# Minibinder variants against a DUF2383 domain-containing protein

Target, a DUF2383 domain-containing protein: MTYTNAEAREQLLEDLASATDQIAQSLACLAEAYEQLDEHTADQLEQSLFAPVQHAYGRARRAYTEFASRYGLPARSFESPSPGPESQDARALIERAGDAAGEADQAIGDLQDSMLPVEVGDPELRAGLSEVRALISEVPARARSLIRTVGR

Starting binder: MTEEELLEFLREAARTPGLSPTRAYRQYRRRVAASGDGDEDDALTMREFAFKLQDVEVEVWEEDNQ

Co-folded model of the target and the binder:
């Protein structure tokens, strides 16, 4: 099935919103994990995971909103998600945060790939997506590394 | 802390260079504790705080880039 440019932009926007929801999920999990950790480990989580994911979430939302506005497309708001199944285990929360960030990174990569042959995106969206990926690309590896240091 | 006080705090935090979300949250919790007979059950969790701060940061960014 062949999309028109308008239909392709609407699909792109929906896919970006879905990826942005995954970043929100990662952030929610990290915030919950923060509450359970000792101060030293919580500082590591903040520096290596929370800050870049928080920044990425804001940047993704801005990229979404700006793109929708530039092309007159319908936009939705972003809501705080639940962190998933109830868990008091900080290790499980950090693992899930890494998984969600990894899913977002992959989805944004797929978006970048889809924009090349059709040119339905634009330079500002491409820059925003690259900035988001730069912030989250290492989060899965950092999450796995931090999990190894979470107390017994 | 009233809703107006919370929004003012969040806007100040959003405009403070170098203030990490966890430091902002710790400052918030100290202010909640210091507000006298305040009910700590009304205090935001880190999760709630982070998402409210995010919304305010977007608003501040929009204001600065109008």
């Amino acid at each position: 099935m062949t999309y028109t440019n308008a239909e392709a932009r609407e699909q792109l926007l929906e896919d970006l919103a879905s990826a942005t929801d995954q970043i929100a999920q990662s952030l929610a999990c990290l915030a919950e994990a923060y509450e359970q950790l000792d101060e030293h480990t919580a500082d590591q989580l903040e520096q290596s995971l929370f800050a870049p994911v928080q920044h990425a979430y804001g940047r993704a939302r801005r990229a979404y909103t700006e793109f929708a506005s530039r092309y007159g497309l319908p936009a939705r708001s972003f809501e705080s998600p639940s962190p998933g199944p109830e868990s008091q285990d900080a290790r499980a929360l950090i693992e899930r945060a890494g998984d969600a960030a990894g899913e977002a990174d992959q989805a944004i990569g797929d978006l970048q790939d889809s924009m090349l042959p059709v040119e339905v995106g634009d330079p500002e969206l491409r820059a925003g997506l690259s900035e988001v990926r730069a912030l989250i690309s290492e989060v899965p590896a950092r999450a796995r590394s931090l999990i190894r240091t979470v107390g017994r | 802390m009233t809703e107006e006080e919370l929004l003012e705090f969040l806007r100040e935090a959003a405009r403070t260079p170098g203030l990490s979300p966890t430091r902002a949250y710790r400052q918030y919790r100290r202010r909640v504790a210091a507000s006298g007979d305040g009910d700590e059950d009304d205090a935001l969790t880190m999760r709630e705080f982070a998402f409210k701060l995010q919304d305010v940061e977007v608003e501040v960014w929009e204001e600065d880039n109008q």

Each variant's structure and change in binding were computed, not measured.

1. The P21->A variant was predicted to bind the target about as well as the starting design. Binder P21, in helix 2, had rested against target F50 and Q54, and alanine kept only the contact with F50. The proline's contact with target Q54 therefore seemed to contribute little. The starting design remained the template, the best design so far and the basis for the next variant.

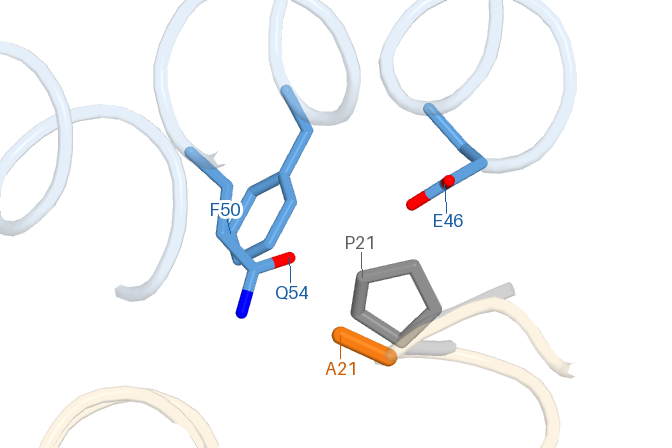
P21->A near target E46, F50 and Q54, with the old side chain in gray, the new one in orange and target residues in blue. Throughout, dashed lines are the polar contacts of just the one model drawn; a bond that most other predictions lack is treated as absent in the text.

2. Introducing R47->V/D55->H gave a large decline in predicted binding. In binder helix 3, R47 had lain against target A28, A31, E32 and P83 and hydrogen-bonded to the backbone of P81, while binder D55 had formed a salt bridge with target R61. The variant could not be placed reliably on the target. Valine lacks arginine's reach and histidine lacks aspartate's negative charge, so either replacement could have been responsible.

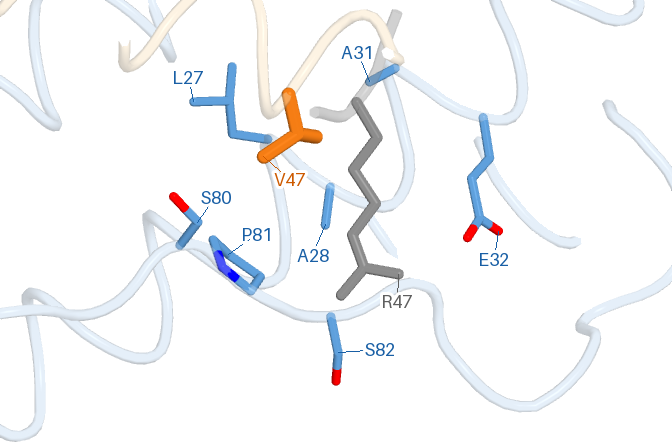
R47->V near target A28, A31, E32 and P81.

3. After T45->K, the binder showed a large loss in modelled affinity relative to the template. Binder T45, in a loop, had only grazed target E35, and lysine did no more than graze E35 and E86. Elsewhere, binder R26 lost its hydrogen bond to target Y34, binder T22 traded packing against target E46 for F50, and binder R29 gained a salt bridge to target E35. These shifts did not clearly explain so large a loss.

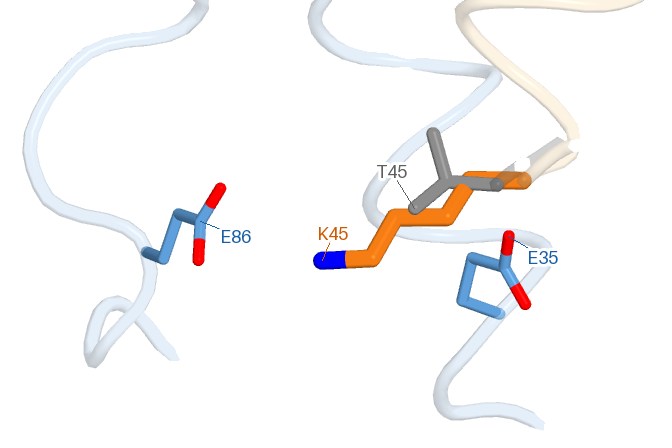
T45->K near target E35 and E86.

4. The F51->W/Q54->N variant was predicted to bind far worse. In helix 3, binder F51 had nestled among target A24, L27, A28, Y57, S80 and P81, and binder Q54 had hydrogen-bonded to the backbone of target Q54 and G58. No dependable structure of the complex emerged. Tryptophan may have been too bulky for the pocket, or asparagine too short to reach the backbone.

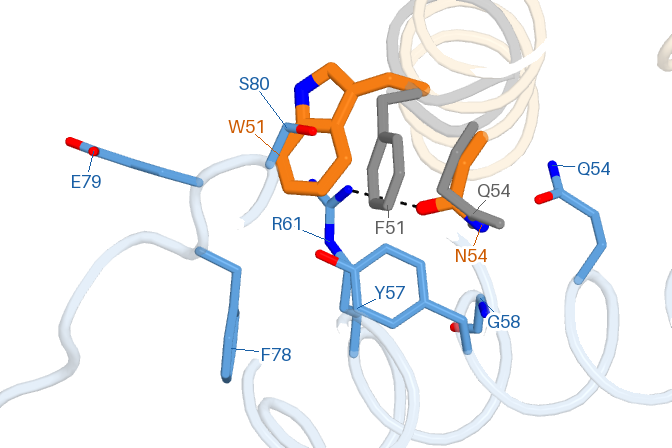
F51->W/Q54->N near target Q54, Y57, G58 and S80.

5. Introducing S20->G/Q54->K led to a decline in computed binding. Glycine in the binder loop gave up most of serine's contact with target E46, although binder T22 gained a hydrogen bond to that residue. Lysine kept the hydrogen bond to the backbone of target Q54 but lost the one to G58. A looser loop, the missing bond or a positive charge near target R61 might each have contributed.

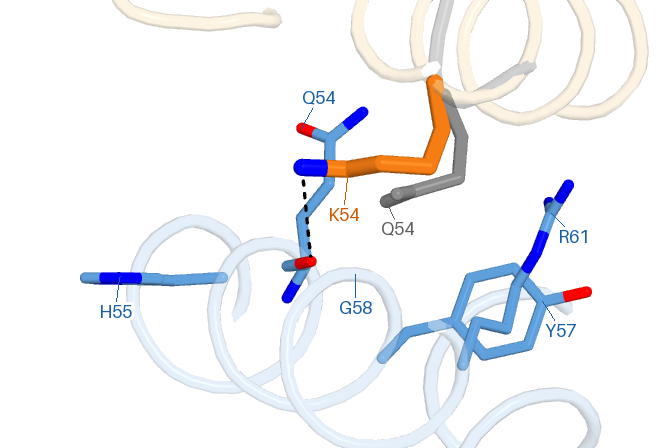
Q54->K near target Q54, Y57, G58 and R61.

6. After S20->Y/T22->K, predicted affinity fell far below that of the template. Both original binder residues had touched target E46, and T22, in helix 2, had also leaned on target Y34. The variant's position on the target was uncertain. Two much larger side chains may have crowded this patch, even though lysine could in principle pair with glutamate.

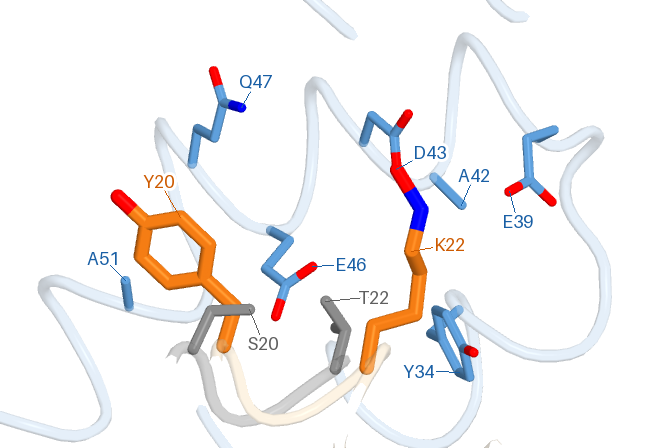
S20->Y/T22->K near target Y34, D43, E46 and Q47.

7. The Q54->E/V58->L variant was predicted to bind better and became the template. Binder E54 stayed against target Y57 and hydrogen-bonded to target Q54, in place of the earlier backbone bonds. One turn along helix 3, binder V58 had brushed target R61, and leucine extended this light contact to R62 and T65. Binder W61 also reached target T65, while binder R47 lost its bond to target P81. A negative charge near the target's arginines and a longer hydrophobic side chain were both plausible benefits, but neither was tested alone.

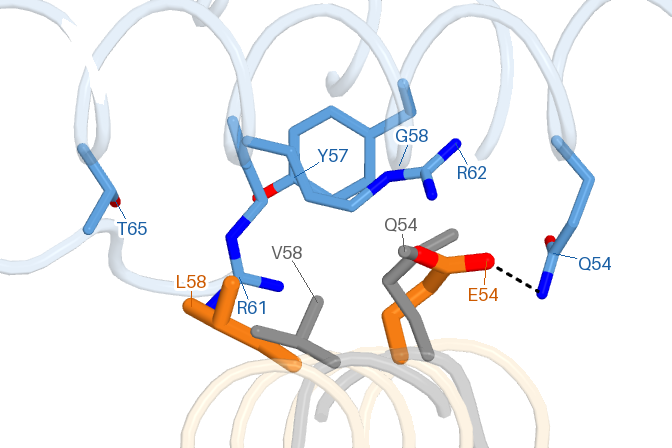
Q54->E/V58->L near target Q54, Y57, R61, R62 and T65.

8. Introducing Y25->L produced no real shift in predicted binding, and the template was kept. Binder Y25, in helix 2, had lain against target Y34 and hydrogen-bonded to E35, whereas leucine only skimmed Y34. Binder R29 gained a salt bridge with target E35, so the tyrosine's bond was probably either dispensable or compensated for.

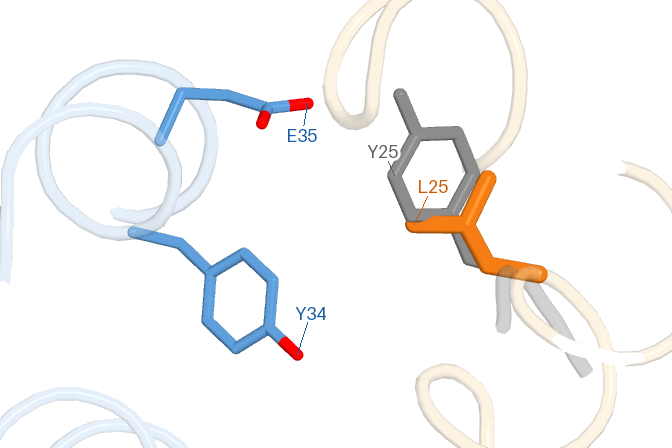
Y25->L near target Y34 and E35.

9. After Y25->R/W61->E, the binder showed a large loss in computed affinity. Each new residue formed a salt bridge, binder R25 with target E35 and binder E61 with target R62. However, the tryptophan in helix 3 had covered target R62, T65 and E66, and glutamate reached only R62. Binder R26 also lost its salt bridge to target D43. The new charge pairs apparently did not make up for what was lost, though the cost could not be assigned to one replacement.

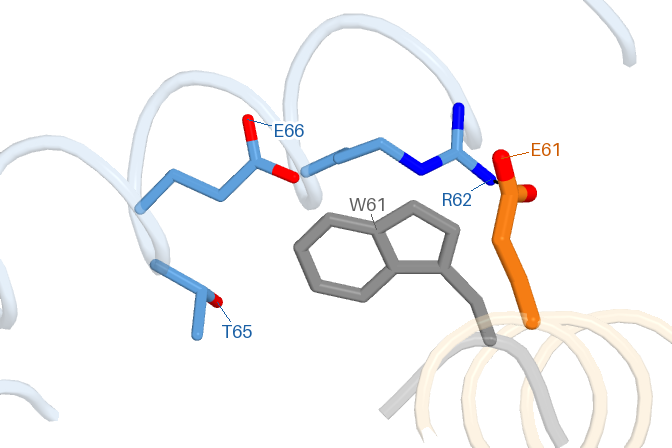
W61->E near target R62, T65 and E66.

10. The F51->Y variant was predicted to bind far worse, with no trustworthy arrangement of the two chains. The only addition was a hydroxyl on the binder ring that had sat among target A24, L27, A28, Y57, S80 and P81. This suggested a snug, largely nonpolar pocket with no room or no hydrogen-bonding partner for that group.

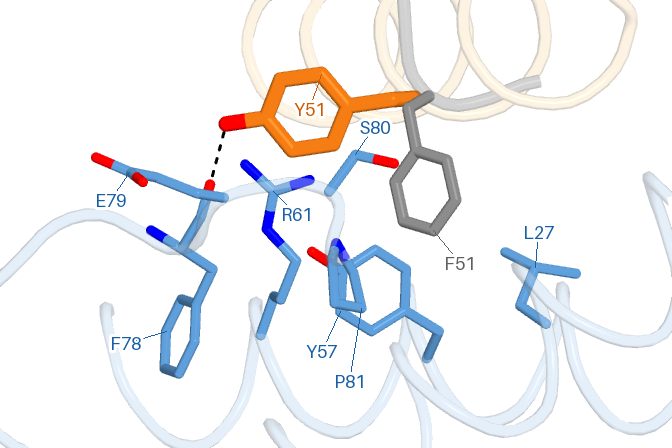
F51->Y near target L27, Y57, S80 and P81.

11. Introducing A50->P brought a decline in modelled binding. Proline pressed against target F50, which alanine had hardly reached in the template. However, binder Y25 lost its hydrogen bond to target E35, and binder R47 and W61 lost packing against target A28 and T65, respectively. Proline cannot donate a backbone hydrogen bond, so it probably distorted helix 3.

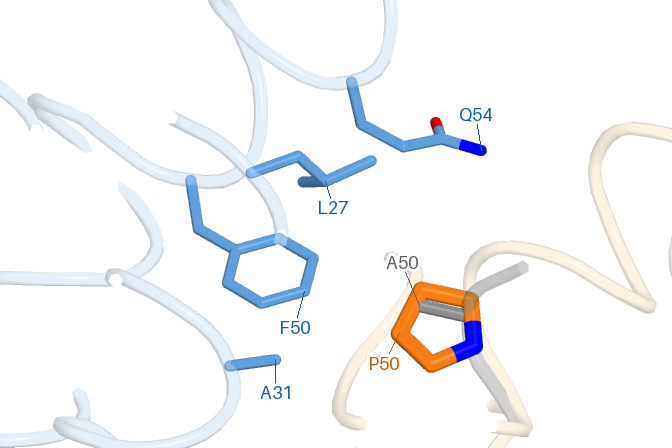
A50->P near target L27, A31, F50 and Q54.

12. After D55->Y, predicted affinity dropped sharply relative to the template. The salt bridge from binder D55 to target R61 gave way to a glancing contact, and binder W61 slipped off target T65. A new hydrogen bond from binder R47 to target S80 did not appear to compensate. Since this replacement was made alone, it pointed to the charge pair as an important anchor.

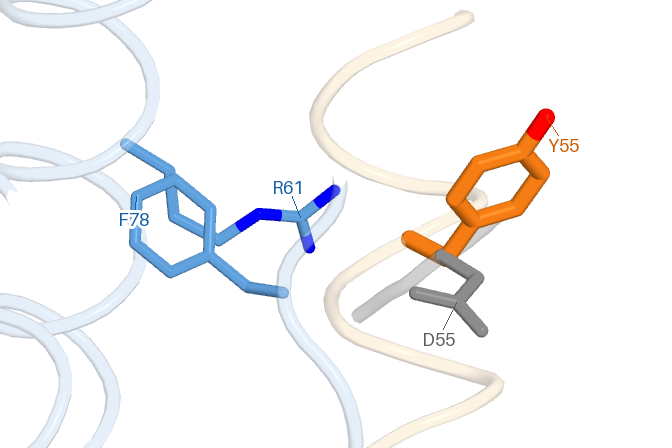
D55->Y near target R61 and F78.

13. The M46->F variant was predicted to bind better and became the template. In binder helix 3, phenylalanine kept methionine's contacts with target A31, Y34, E35 and F50, including the backbone hydrogen bond to E35. A rigid aromatic ring probably fitted better beside target Y34 and F50 than a flexible chain did. The gain came even though binder Y25 lost its hydrogen bond to target E35 and binder R26 its salt bridge to target D43.

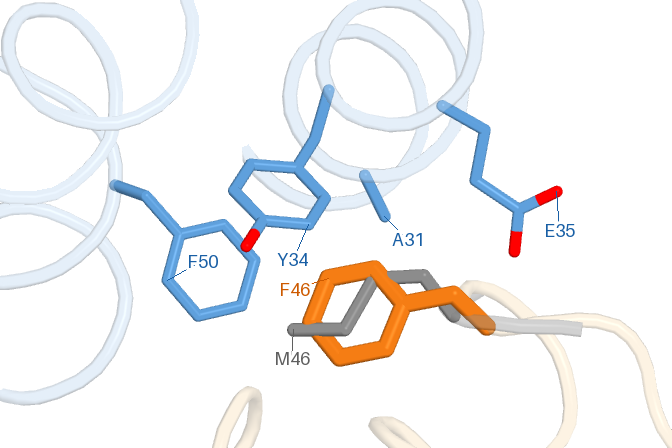
M46->F near target A31, Y34, E35 and F50.

14. Introducing F46->R caused a steep decline in predicted binding. Arginine stayed against target Y34 and F50 and formed a salt bridge with target E46, but no longer packed against A31 or E35. Binder P21 and T22 also lost packing against target F50 and Y34, respectively. The site seemed to need hydrophobic filling more than an extra charge pair.

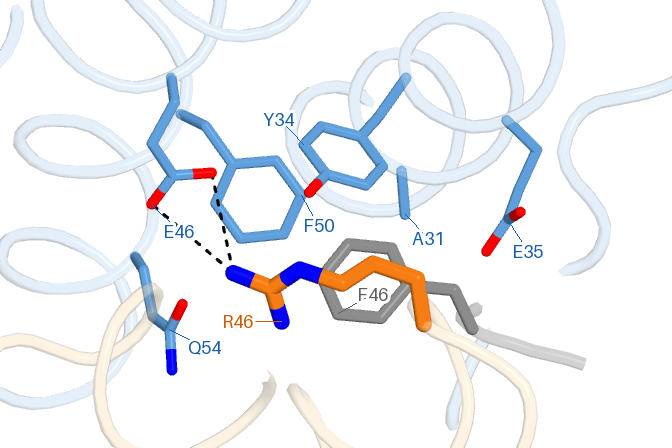
F46->R near target A31, Y34, E35, E46 and F50.

15. After P21->H/A50->V, the binder showed a gain in modelled affinity, and both replacements entered the template. Histidine touched target F50 and Q54, as proline had. Valine settled against target L27 and F50, where alanine had made only faint contact with F50. The added hydrophobic packing was a plausible source of the gain, but valine's effect could not be separated from histidine's.

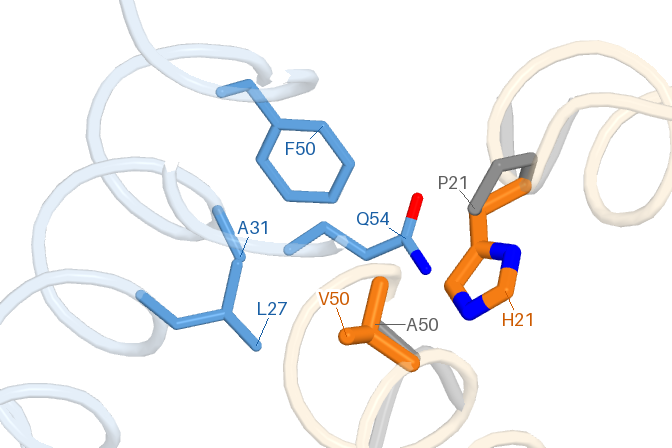
P21->H/A50->V near target L27, A31, F50 and Q54.

16. The Y25->R/D55->S variant was predicted to bind far worse, and its contacts could not be assigned with confidence. In the template, binder Y25 only brushed target E35, while binder D55 still paired with target R61. Losing that salt bridge was a likely cause, given the result for D55->Y. Arginine at binder position 25 had also featured in an earlier large loss, however, and may have contributed.

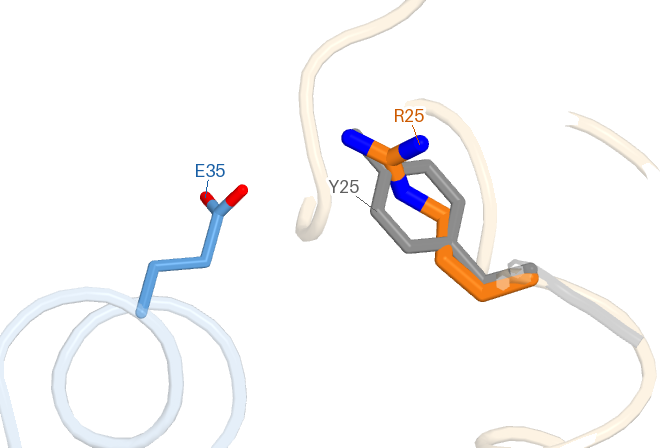
Y25->R near target E35, with the variant laid onto the template's pose.

17. Introducing A13->V/T45->L left predicted binding about the same, so neither replacement was kept. Binder position 13, in helix 1, made no lasting contact with the target before or after, and leucine in the loop lost threonine's marginal contact with target E35. This tolerance suggested that the loss with T45->K came from adding lysine rather than from removing threonine.

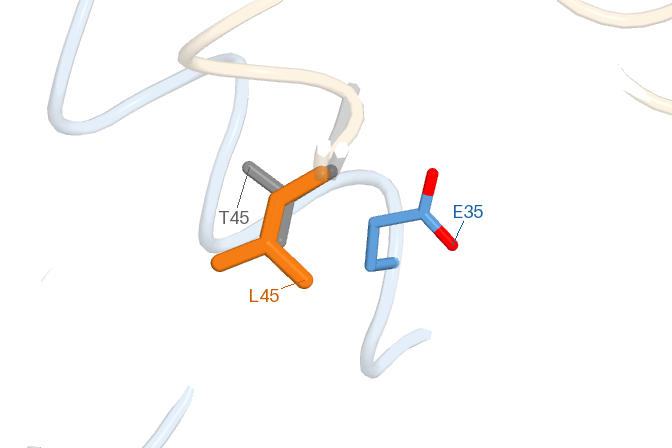
T45->L near target E35.

The best design was variant 15, which carried P21->H/M46->F/A50->V/Q54->E/V58->L. It was predicted to bind far better than the starting design, and its interface was modelled with confidence.

Final binder: MTEEELLEFLREAARTPGLSHTRAYRQYRRRVAASGDGDEDDALTFREFVFKLEDVELEVWEEDNQ

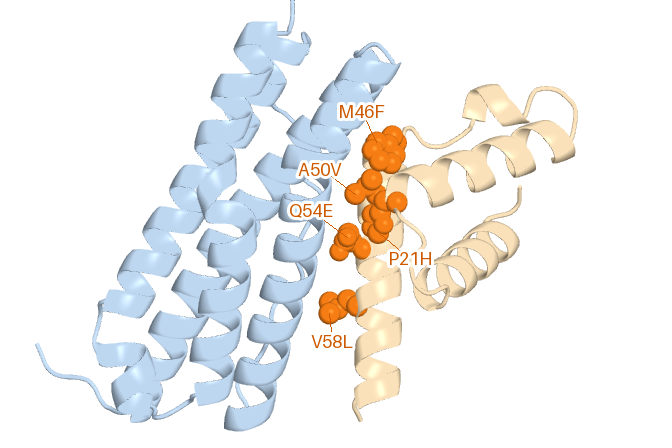
The final complex, with the target in pale blue, the binder in pale orange and the side chains that differ from the start as orange spheres.

The predictions favored a binder that laid hydrophobic side chains along helix 3. Phenylalanine at binder position 51 suited the pocket around target A24, L27, A28 and Y57, and phenylalanine at 46 did better than methionine or arginine beside target Y34 and F50. Valine at binder position 50 and leucine at 58 added nonpolar contact, though each arrived with a second replacement.

Around this core, the predictions favored aspartate at binder position 55 to pair with target R61. The best design also had binder E54 hydrogen-bonded to target Q54, binder R47 paired with target E32, and binder W61 spread over target R62, T65 and E66. From helix 2, binder H21 met target F50 and Q54, and binder T22 met target Y34 and E46. The individual value of these five side chains was not isolated.

The replacements to avoid, on these predictions, were tyrosine at binder position 51, removal of the acid at 55, arginine at 46, lysine at 45 and proline at 50. Variants that gained a salt bridge while giving up an aromatic side chain's packing at binder position 46 or 61 were predicted to bind far worse.